# Tuning a helical minibinder against ribosomal protein bL9c

A phenylalanine juts from a helix of the large ribosomal subunit protein bL9c, offering a flat, oily ring for a binder to lean on. Around it lie aliphatic side chains, glutamines and scattered charges. This site was the target for a 67-residue minibinder with two helices.

Target sequence: MGKKTIQVILTKDVQKLGKEGTLIRVKPGYIRNYLIPLKLAKVATINLINQFESQQKELDLKQIKFRKKCLEVKELIESYGKFTTKKKVSENGVFYGKITKKHILELITHKIDLGIDLNKNQLELPEMKKLGEYVIEIPLTVDVKAKINLEILPE

Starting binder: DSNYGIIEYEKMILRAKLLIALTREEMAQAEAAGESTEELQEELVELYEKLKRYRKELQEAMERLAQ

Backbone model:
Amino acid sequence: MGKKTIQVILTKDVQKLGKEGTLIRVKPGYIRNYLIPLKLAKVATINLINQFESQQKELDLKQIKFRKKCLEVKELIESYGKFTTKKKVSENGVFYGKITKKHILELITHKIDLGIDLNKNQLELPEMKKLGEYVIEIPLTVDVKAKINLEILPE
Amino acid sequence: DSNYGIIEYEKMILRAKLLIALTREEMAQAEAAGESTEELQEELVELYEKLKRYRKELQEAMERLAQ
């Protein structure tokens, strides 16, 4: 047993090592004296490791591709920059009705084929009661948001 | 938490499947050696329950995204 590391799979969340089900590489002494006696890891066969690493890489690539697509959609949305809608107004400039999350998404999808599904439940709208311009943030994924200007005009 | 969150659930499912496969290999080795499999069977039940829960949560997340 030279200075080689051995791959093991965690059976429990272990602080500083990782979450249950992840592959880690550790020295054999750490495995024998700590991880296995405490039932914190299992040694896996090379065939099982290779199968799981391939599937894990596929999922990681899907996440990378999705994030890249979200960045492209962000750039496309922001290149339009301003979206407009019309509302009937009172003499005080307060419009009748509401600007809903669905309305915002329809304005965007009317002009742009996004190629991704937007989750309207994640959309957070500012309070909009008067005519004018508002900045609206459109979450595309956990770390990618697009900003648009919404202009509300009189009918 | 749209498609990114769905992929995270897929990763959790994959990890559970890995642990199930490993636990089954351990059970086969214990049976061949004439050793008890009771603790491994209990671990396997817990892993299958996790897998079922993760699949349900994935389905629910997909339905929320599609609404």
């Amino acid at each position: 047993m030279g200075k080689k590391t051995i791959q093991v799979i965690l059976t429990k969340d272990v602080q500083k090592l990782g979450k249950e089900g992840t592959l880690i590489r550790v020295k054999p002494g750490y495995i024998r004296n700590y991880l296995i006696p405490l039932k914190l890891a299992k040694v896996a066969t090379i065939n099982l490791i290779n199968q799981f690493e391939s599937q894990q890489k596929e999922l990681d690539l899907k996440q990378i591709k999705f994030r890249k697509k979200c960045l492209e959609v962000k750039e496309l949305i922001e290149s339009y920059g301003k979206f407009t809608t019309k509302k009937k107004v009172s003499e005080n400039g307060v419009f009748y009705g509401k600007i809903t999350k669905k309305h915002i998404l329809e304005l965007i999808t009317h002009k742009i084929d996004l190629g991704i599904d937007l989750n309207k439940n994640q959309l957070e709208l500012p309070e909009m009661k008067k005519l004018g311009e508002y900045v609206i943030e459109i979450p595309l994924t956990v770390d990618v948001k697009a900003k648009i200007n919404l202009e509300i005009l009189p009918e | 938490d749209s498609n990114y969150g769905i992929i995270e659930y897929e990763k959790m499912i994959l990890r559970a499947k890995l642990l199930i496969a490993l636990t089954r290999e351990e059970m086969a080795q214990a049976e061949a050696a004439g050793e008890s499999t009771e603790e491994l069977q209990e671990e396997l039940v817990e892993l299958y329950e996790k897998l079922k829960r993760y699949r349900k949560e994935l389905q629910e997340a997909m339905e929320r995204l599609a609404q």

All structures and binding effects here are model predictions, so experiments might show something different.

That phenylalanine was target F52. In the starting complex, the binder's first helix laid L14, L18, L19 and L22 across a patch including target F52, I9 and L48. Its N-terminal end reached target Q63 and F66, while the second helix supplied salt bridges. Each mutant was made from the running best and compared with it.

## 1. L19A + Q67R

Applied to the starting binder, L19A + Q67R was predicted to be detrimental to binding. Binder L19 had rested against target I9, T11, E20 and G21, while Q67 had no lasting partner. The mutant could not be placed reliably. Alanine may have covered too little surface, though neither substitution was tested alone.

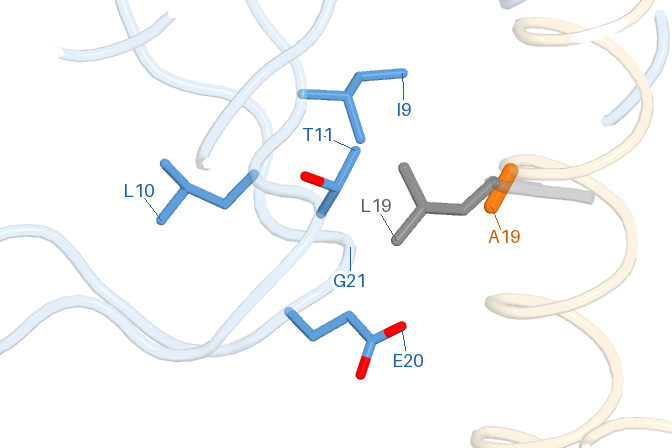
L19A near target I9, T11, E20 and G21, with the old side chain gray, the new one orange and target residues blue. These views use one predicted model apiece and draw its polar contacts as dashes; only those that persist from model to model count as bonds in the text.

## 2. L22D

With L22D, predicted binding suffered. Binder L22 had nestled against target I9, K42 and L48, and the aspartate version had no dependable pose. Burying a carboxylate among greasy side chains probably cost more than the nearby lysine could repay.

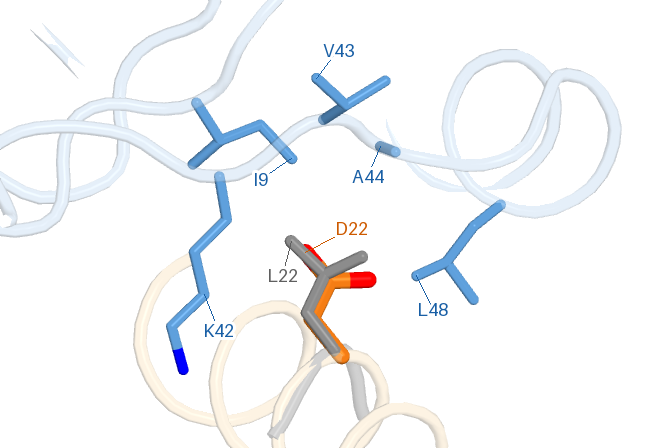
L22D laid onto the earlier design's pose, with target I9, K42, V43, A44 and L48.

## 3. E25D

E25D appeared inconsequential for modelled binding. Binder E25 had only grazed target T45 and L48, and the shorter aspartate still brushed T45, so there was apparently little to lose. The starting design remained the running best.

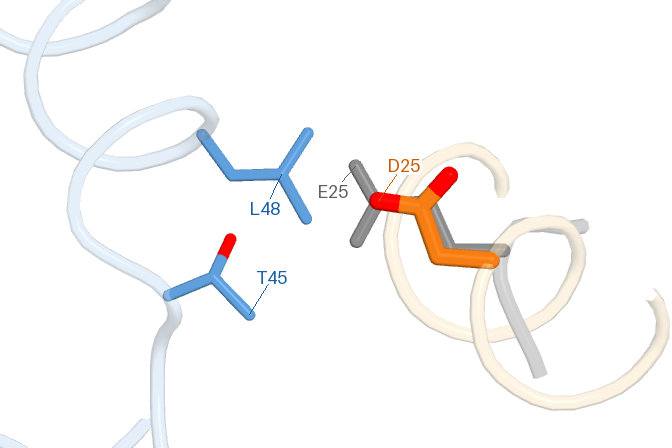
E25D beside target T45 and L48.

## 4. N3Q

With N3Q, the modelled complex seemed more tightly bound. Both amides lay against target F66 from the start of the first helix, and binder K11 gained packing against target D60. Glutamine's extra methylene may have let this end settle more comfortably. The mutant became the running best.

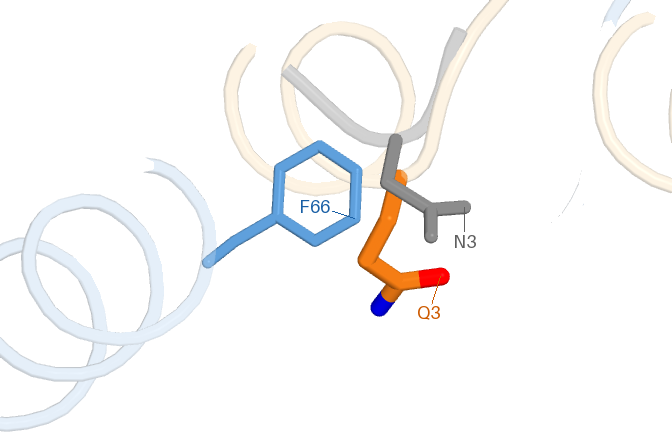
N3Q beside target F66.

## 5. E26Q

For E26Q, the computed verdict was neutral. Binder E26 had formed a salt bridge with target K42, whereas glutamine made a hydrogen bond and kept the packing. Binder K11 lost its packing on target D60. An uncharged polar partner seemed adequate for K42, but the substitution was not kept.

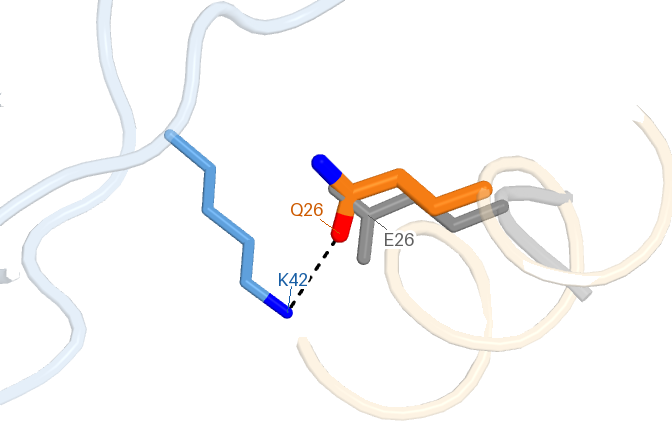
E26Q beside target K42.

## 6. E8D

The predicted outcome of E8D was a loss of binding. Either acid at binder position 8 hydrogen-bonded to target Q63, so the contacts did not explain the drop. The shorter side chain might have made that bond with poorer geometry.

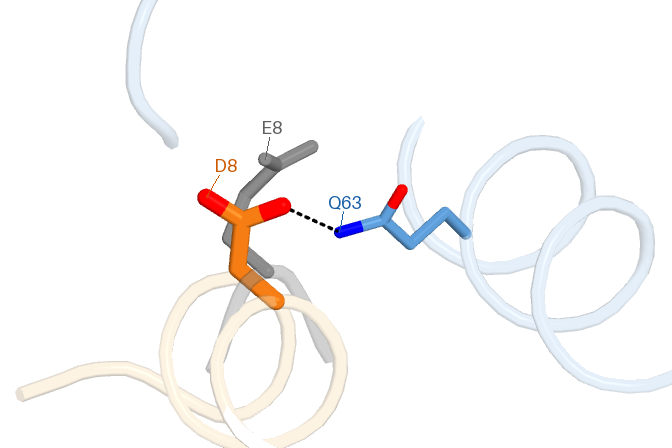
E8D beside target Q63.

## 7. Y4W

Y4W was predicted to benefit binding. Like the tyrosine, binder W4 sat against target Q63, F66 and V142 and made a backbone hydrogen bond to Q63. The broader indole plausibly covered the same surface more fully. Although binder E25 lost its packing against target L48, W4 joined Q3 in the running best.

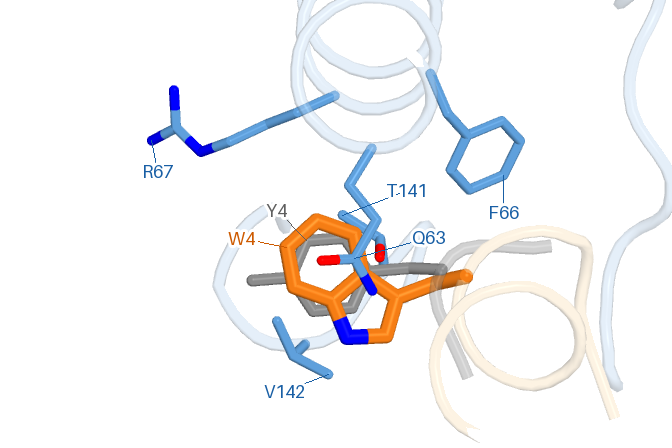
Y4W among target Q63, F66, R67, T141 and V142.

## 8. L22H + E43R

On adding L22H + E43R, computed binding suffered badly. Binder L22 had touched target I9, K42, A44 and L48, and E43, on the second helix, had formed a salt bridge with K42. The binder shifted to a different pose, where neither new residue held a contact. Polar histidine may have suited the oily patch poorly, but the two effects could not be separated.

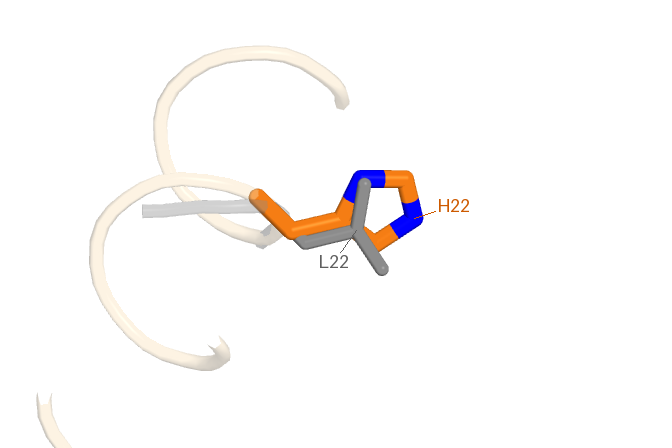
L22H with the old binder laid onto the new pose and no target residue near enough to draw.

## 9. Q3E + A32K

Q3E + A32K appeared to make no real difference to predicted binding. Glutamate at binder position 3 leaned on target F66 as glutamine had, and position 32 had no stable partner before or after. Neither substitution was carried forward.

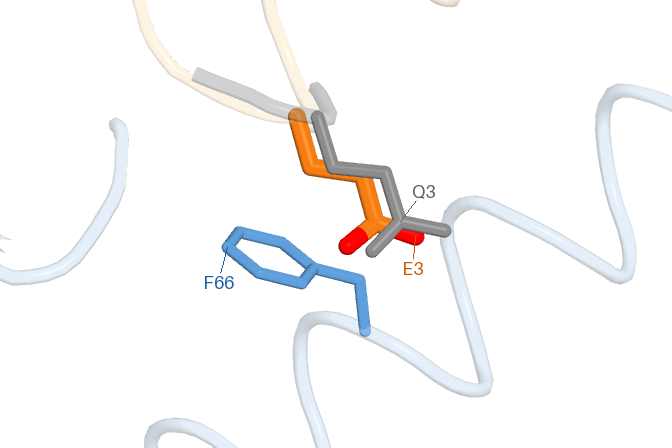
Q3E beside target F66.

## 10. L14W

With L14W, the modelled complex seemed far more loosely bound. Binder L14 had fitted against F52, Q55 and Q56 on the target helix, but tryptophan retained only Q55. Binder T23 also lost its hydrogen bond to target K42. The indole was probably too bulky for this seat, disturbing contacts farther along the helix.

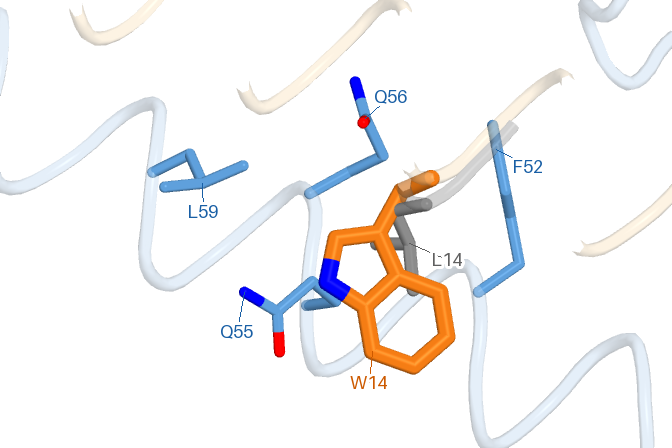
L14W among target F52, Q55, Q56 and L59.

## 11. Q3E

For Q3E alone, the predicted verdict was neutral. Binder position 3 again kept its contact with target F66. Glutamate and glutamine have nearly the same shape, which suggested that reach mattered more than charge here. The running best kept Q3.

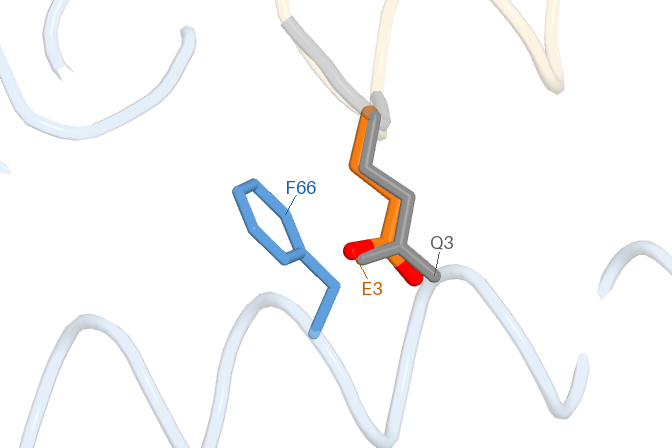
Q3E next to the ring of target F66.

## 12. Q3R + E43R

The computed outcome of Q3R + E43R was a large gain in binding, and both entered the running best. Binder R3 stayed against target F66, though close to the like charge of target K62. At binder position 43, the charge reversal exchanged a salt bridge with target K42 for one with target E20.

Elsewhere, binder E10 gained a salt bridge to target K62, and binder L14 and R15 picked up target L59 and K19, respectively. The binder gave up W4's backbone hydrogen bond, along with packing by I7 on target L59 and K11 on target D60. Better charge pairing may have outweighed these losses, but neither substitution could take sole credit.

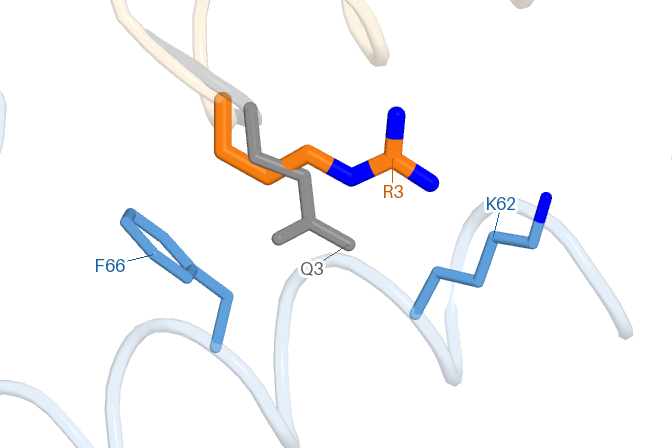
Q3R beside target K62 and F66.

## 13. E10Q + L18Y

Applied to this binder, E10Q + L18Y was predicted to be severely detrimental. Binder E10 had touched target L59 and paired with K62, while binder L18 had lain against target I9 and F52. Neither replacement kept a steady contact, and binder K17 slipped off F52. The lost charge, the larger ring or both could have been responsible.

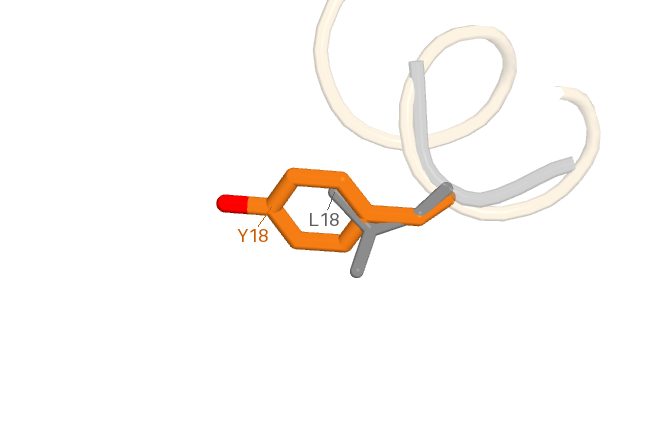
L18Y with the old binder laid onto the new pose and no target residue within drawing range.

## 14. S2N

As for S2N, predicted binding was essentially unaffected. Binder S2, in the N-terminal loop, had no regular partner, and asparagine merely skimmed target Q122, L140 and T141. So light a touch apparently added little, and serine stayed.

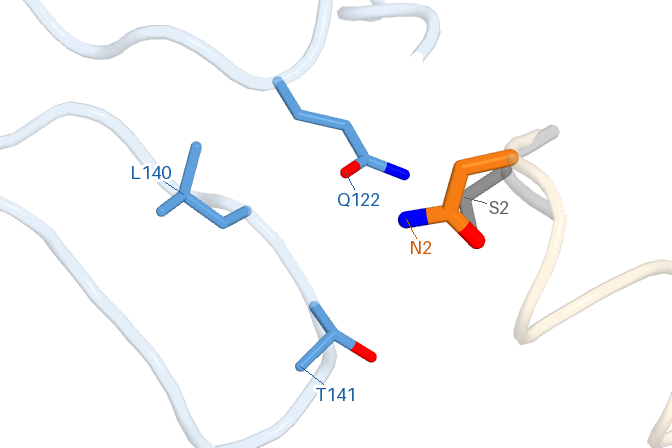
S2N near target Q122, L140 and T141.

## 15. L18Y

L18Y alone appeared highly detrimental to modelled binding. The binder's new tyrosine kept target F52 but traded I9 for L23 and L48. Binder I7, K11 and R15 gained packing, while E10 lost its salt bridge to target K62. Extra contacts evidently did not mean a better fit: the rigid, hydroxyl-tipped ring probably nudged the helix out of position.

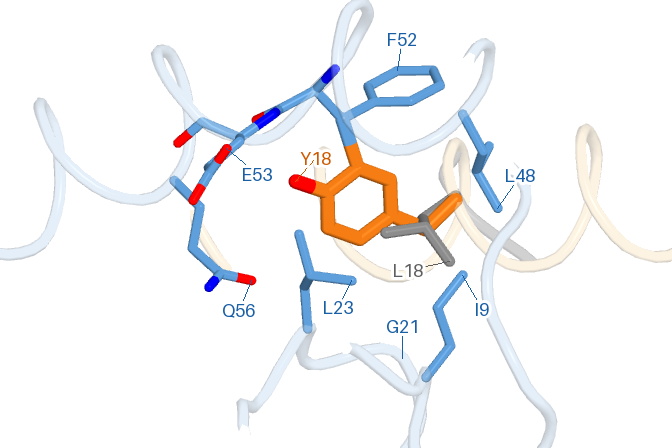
L18Y among target residues including I9, L23, L48 and F52.

## 16. Q29R + R43E

With Q29R + R43E, the predicted complex seemed much more loosely bound. Binder position 29 made no lasting contact in either form, while position 43 switched from target E20 back to K42. Binder R15 traded target K19 for T22, and binder E25 lost its hold on target T45, although binder I7 and K11 regained packing. This hinted that the bridge to E20 mattered, but Q29R could also have contributed.

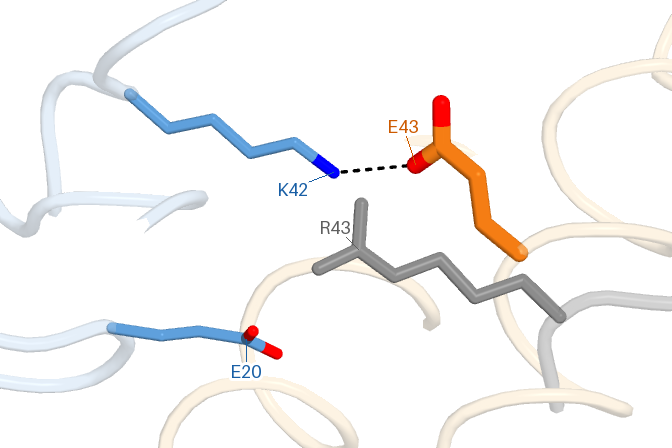
R43E with target E20 and K42.

## 17. E10A + L19T

For E10A + L19T, the computed verdict was strongly unfavorable. Binder E10 had engaged target L59 and K62, and binder L19 had covered target E20 and G21. The pose changed, leaving both smaller replacements without stable partners. Either the lost salt bridge or the lost hydrophobic cover could have caused the drop.

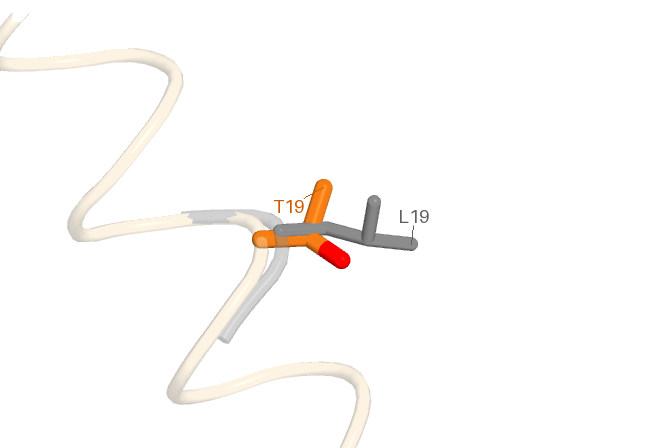
L19T with the old binder laid onto the new pose and no target residue close enough to show.

## 18. L22A

The predicted outcome of L22A was a large loss of binding. Alanine gave up leucine's contacts with target I9 and L48. Binder R3 and E10 also parted from target K62, and binder E26 lost packing on target K42. Since alanine adds no charge, this position seemed to need hydrophobic bulk, which also fitted the aspartate and histidine results.

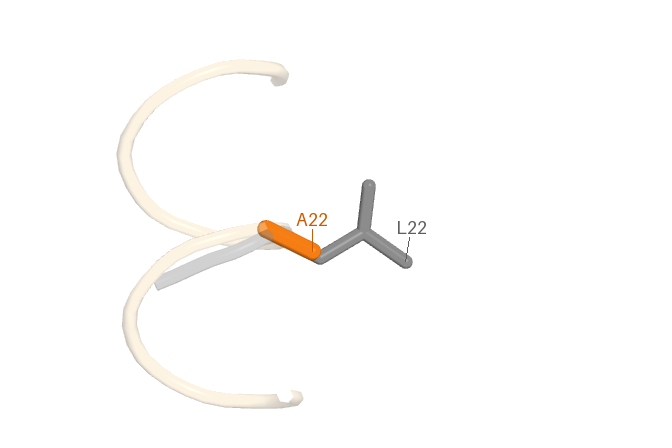
L22A with the old binder laid onto the new pose and no target residue near enough to include.

## 19. R3L + M27I

R3L + M27I was predicted to be neutral for binding. Binder L3 kept the contact with target F66 and removed the like-charge encounter with K62, while binder position 27 held no steady contact either way. Unless the substitutions offset each other, arginine was not essential at position 3. Neither was kept.

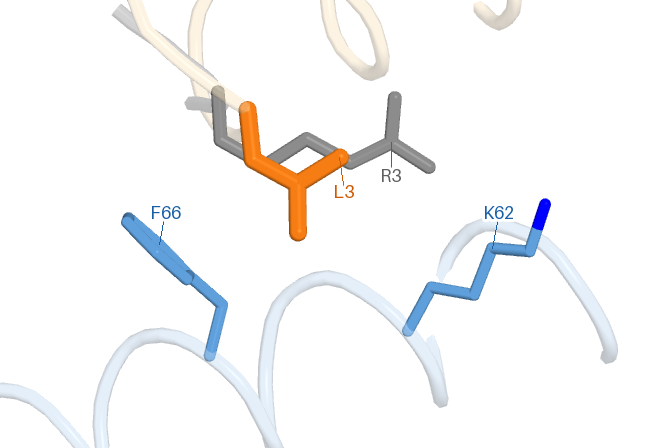
R3L beside target K62 and F66.

## The final design

The overall best was mutant 12, which carried N3R + Y4W + E43R relative to the start. It was predicted to bind far better than the starting design, with a confidently modelled interface.

Final binder: DSRWGIIEYEKMILRAKLLIALTREEMAQAEAAGESTEELQERLVELYEKLKRYRKELQEAMERLAQ

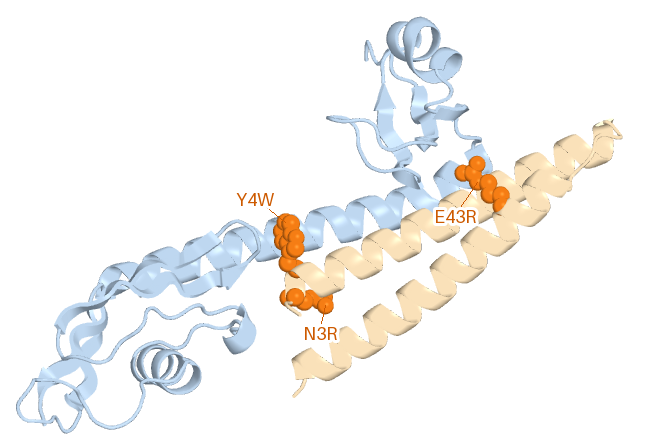
The final complex, with the target pale blue, the binder pale orange and the side chains that differ from the start as orange spheres.

## What this target wants from a binder

The predictions favored a stripe of leucines at binder positions 14, 18 and 22, facing the patch around target F52, I9 and L48. Size mattered in both directions: the changes to avoid were bulky aromatics at 14 and 18, and small or polar residues at 22. Binder L19 also looked worth keeping, though it was only changed in pairs.

Near target F66, the predictions preferred tryptophan to tyrosine at binder position 4, and accepted varied side chains at position 3. Target Q63 was better served by glutamate than aspartate at binder position 8.

Around the hydrophobic core, the favored arrangement paired binder R43 with target E20 and binder E10 with target K62, although the evidence for both came from double substitutions. Target K42 accepted either glutamate or glutamine at binder position 26, and modest changes at the fringe, such as binder positions 2 and 25, made little difference to predicted binding.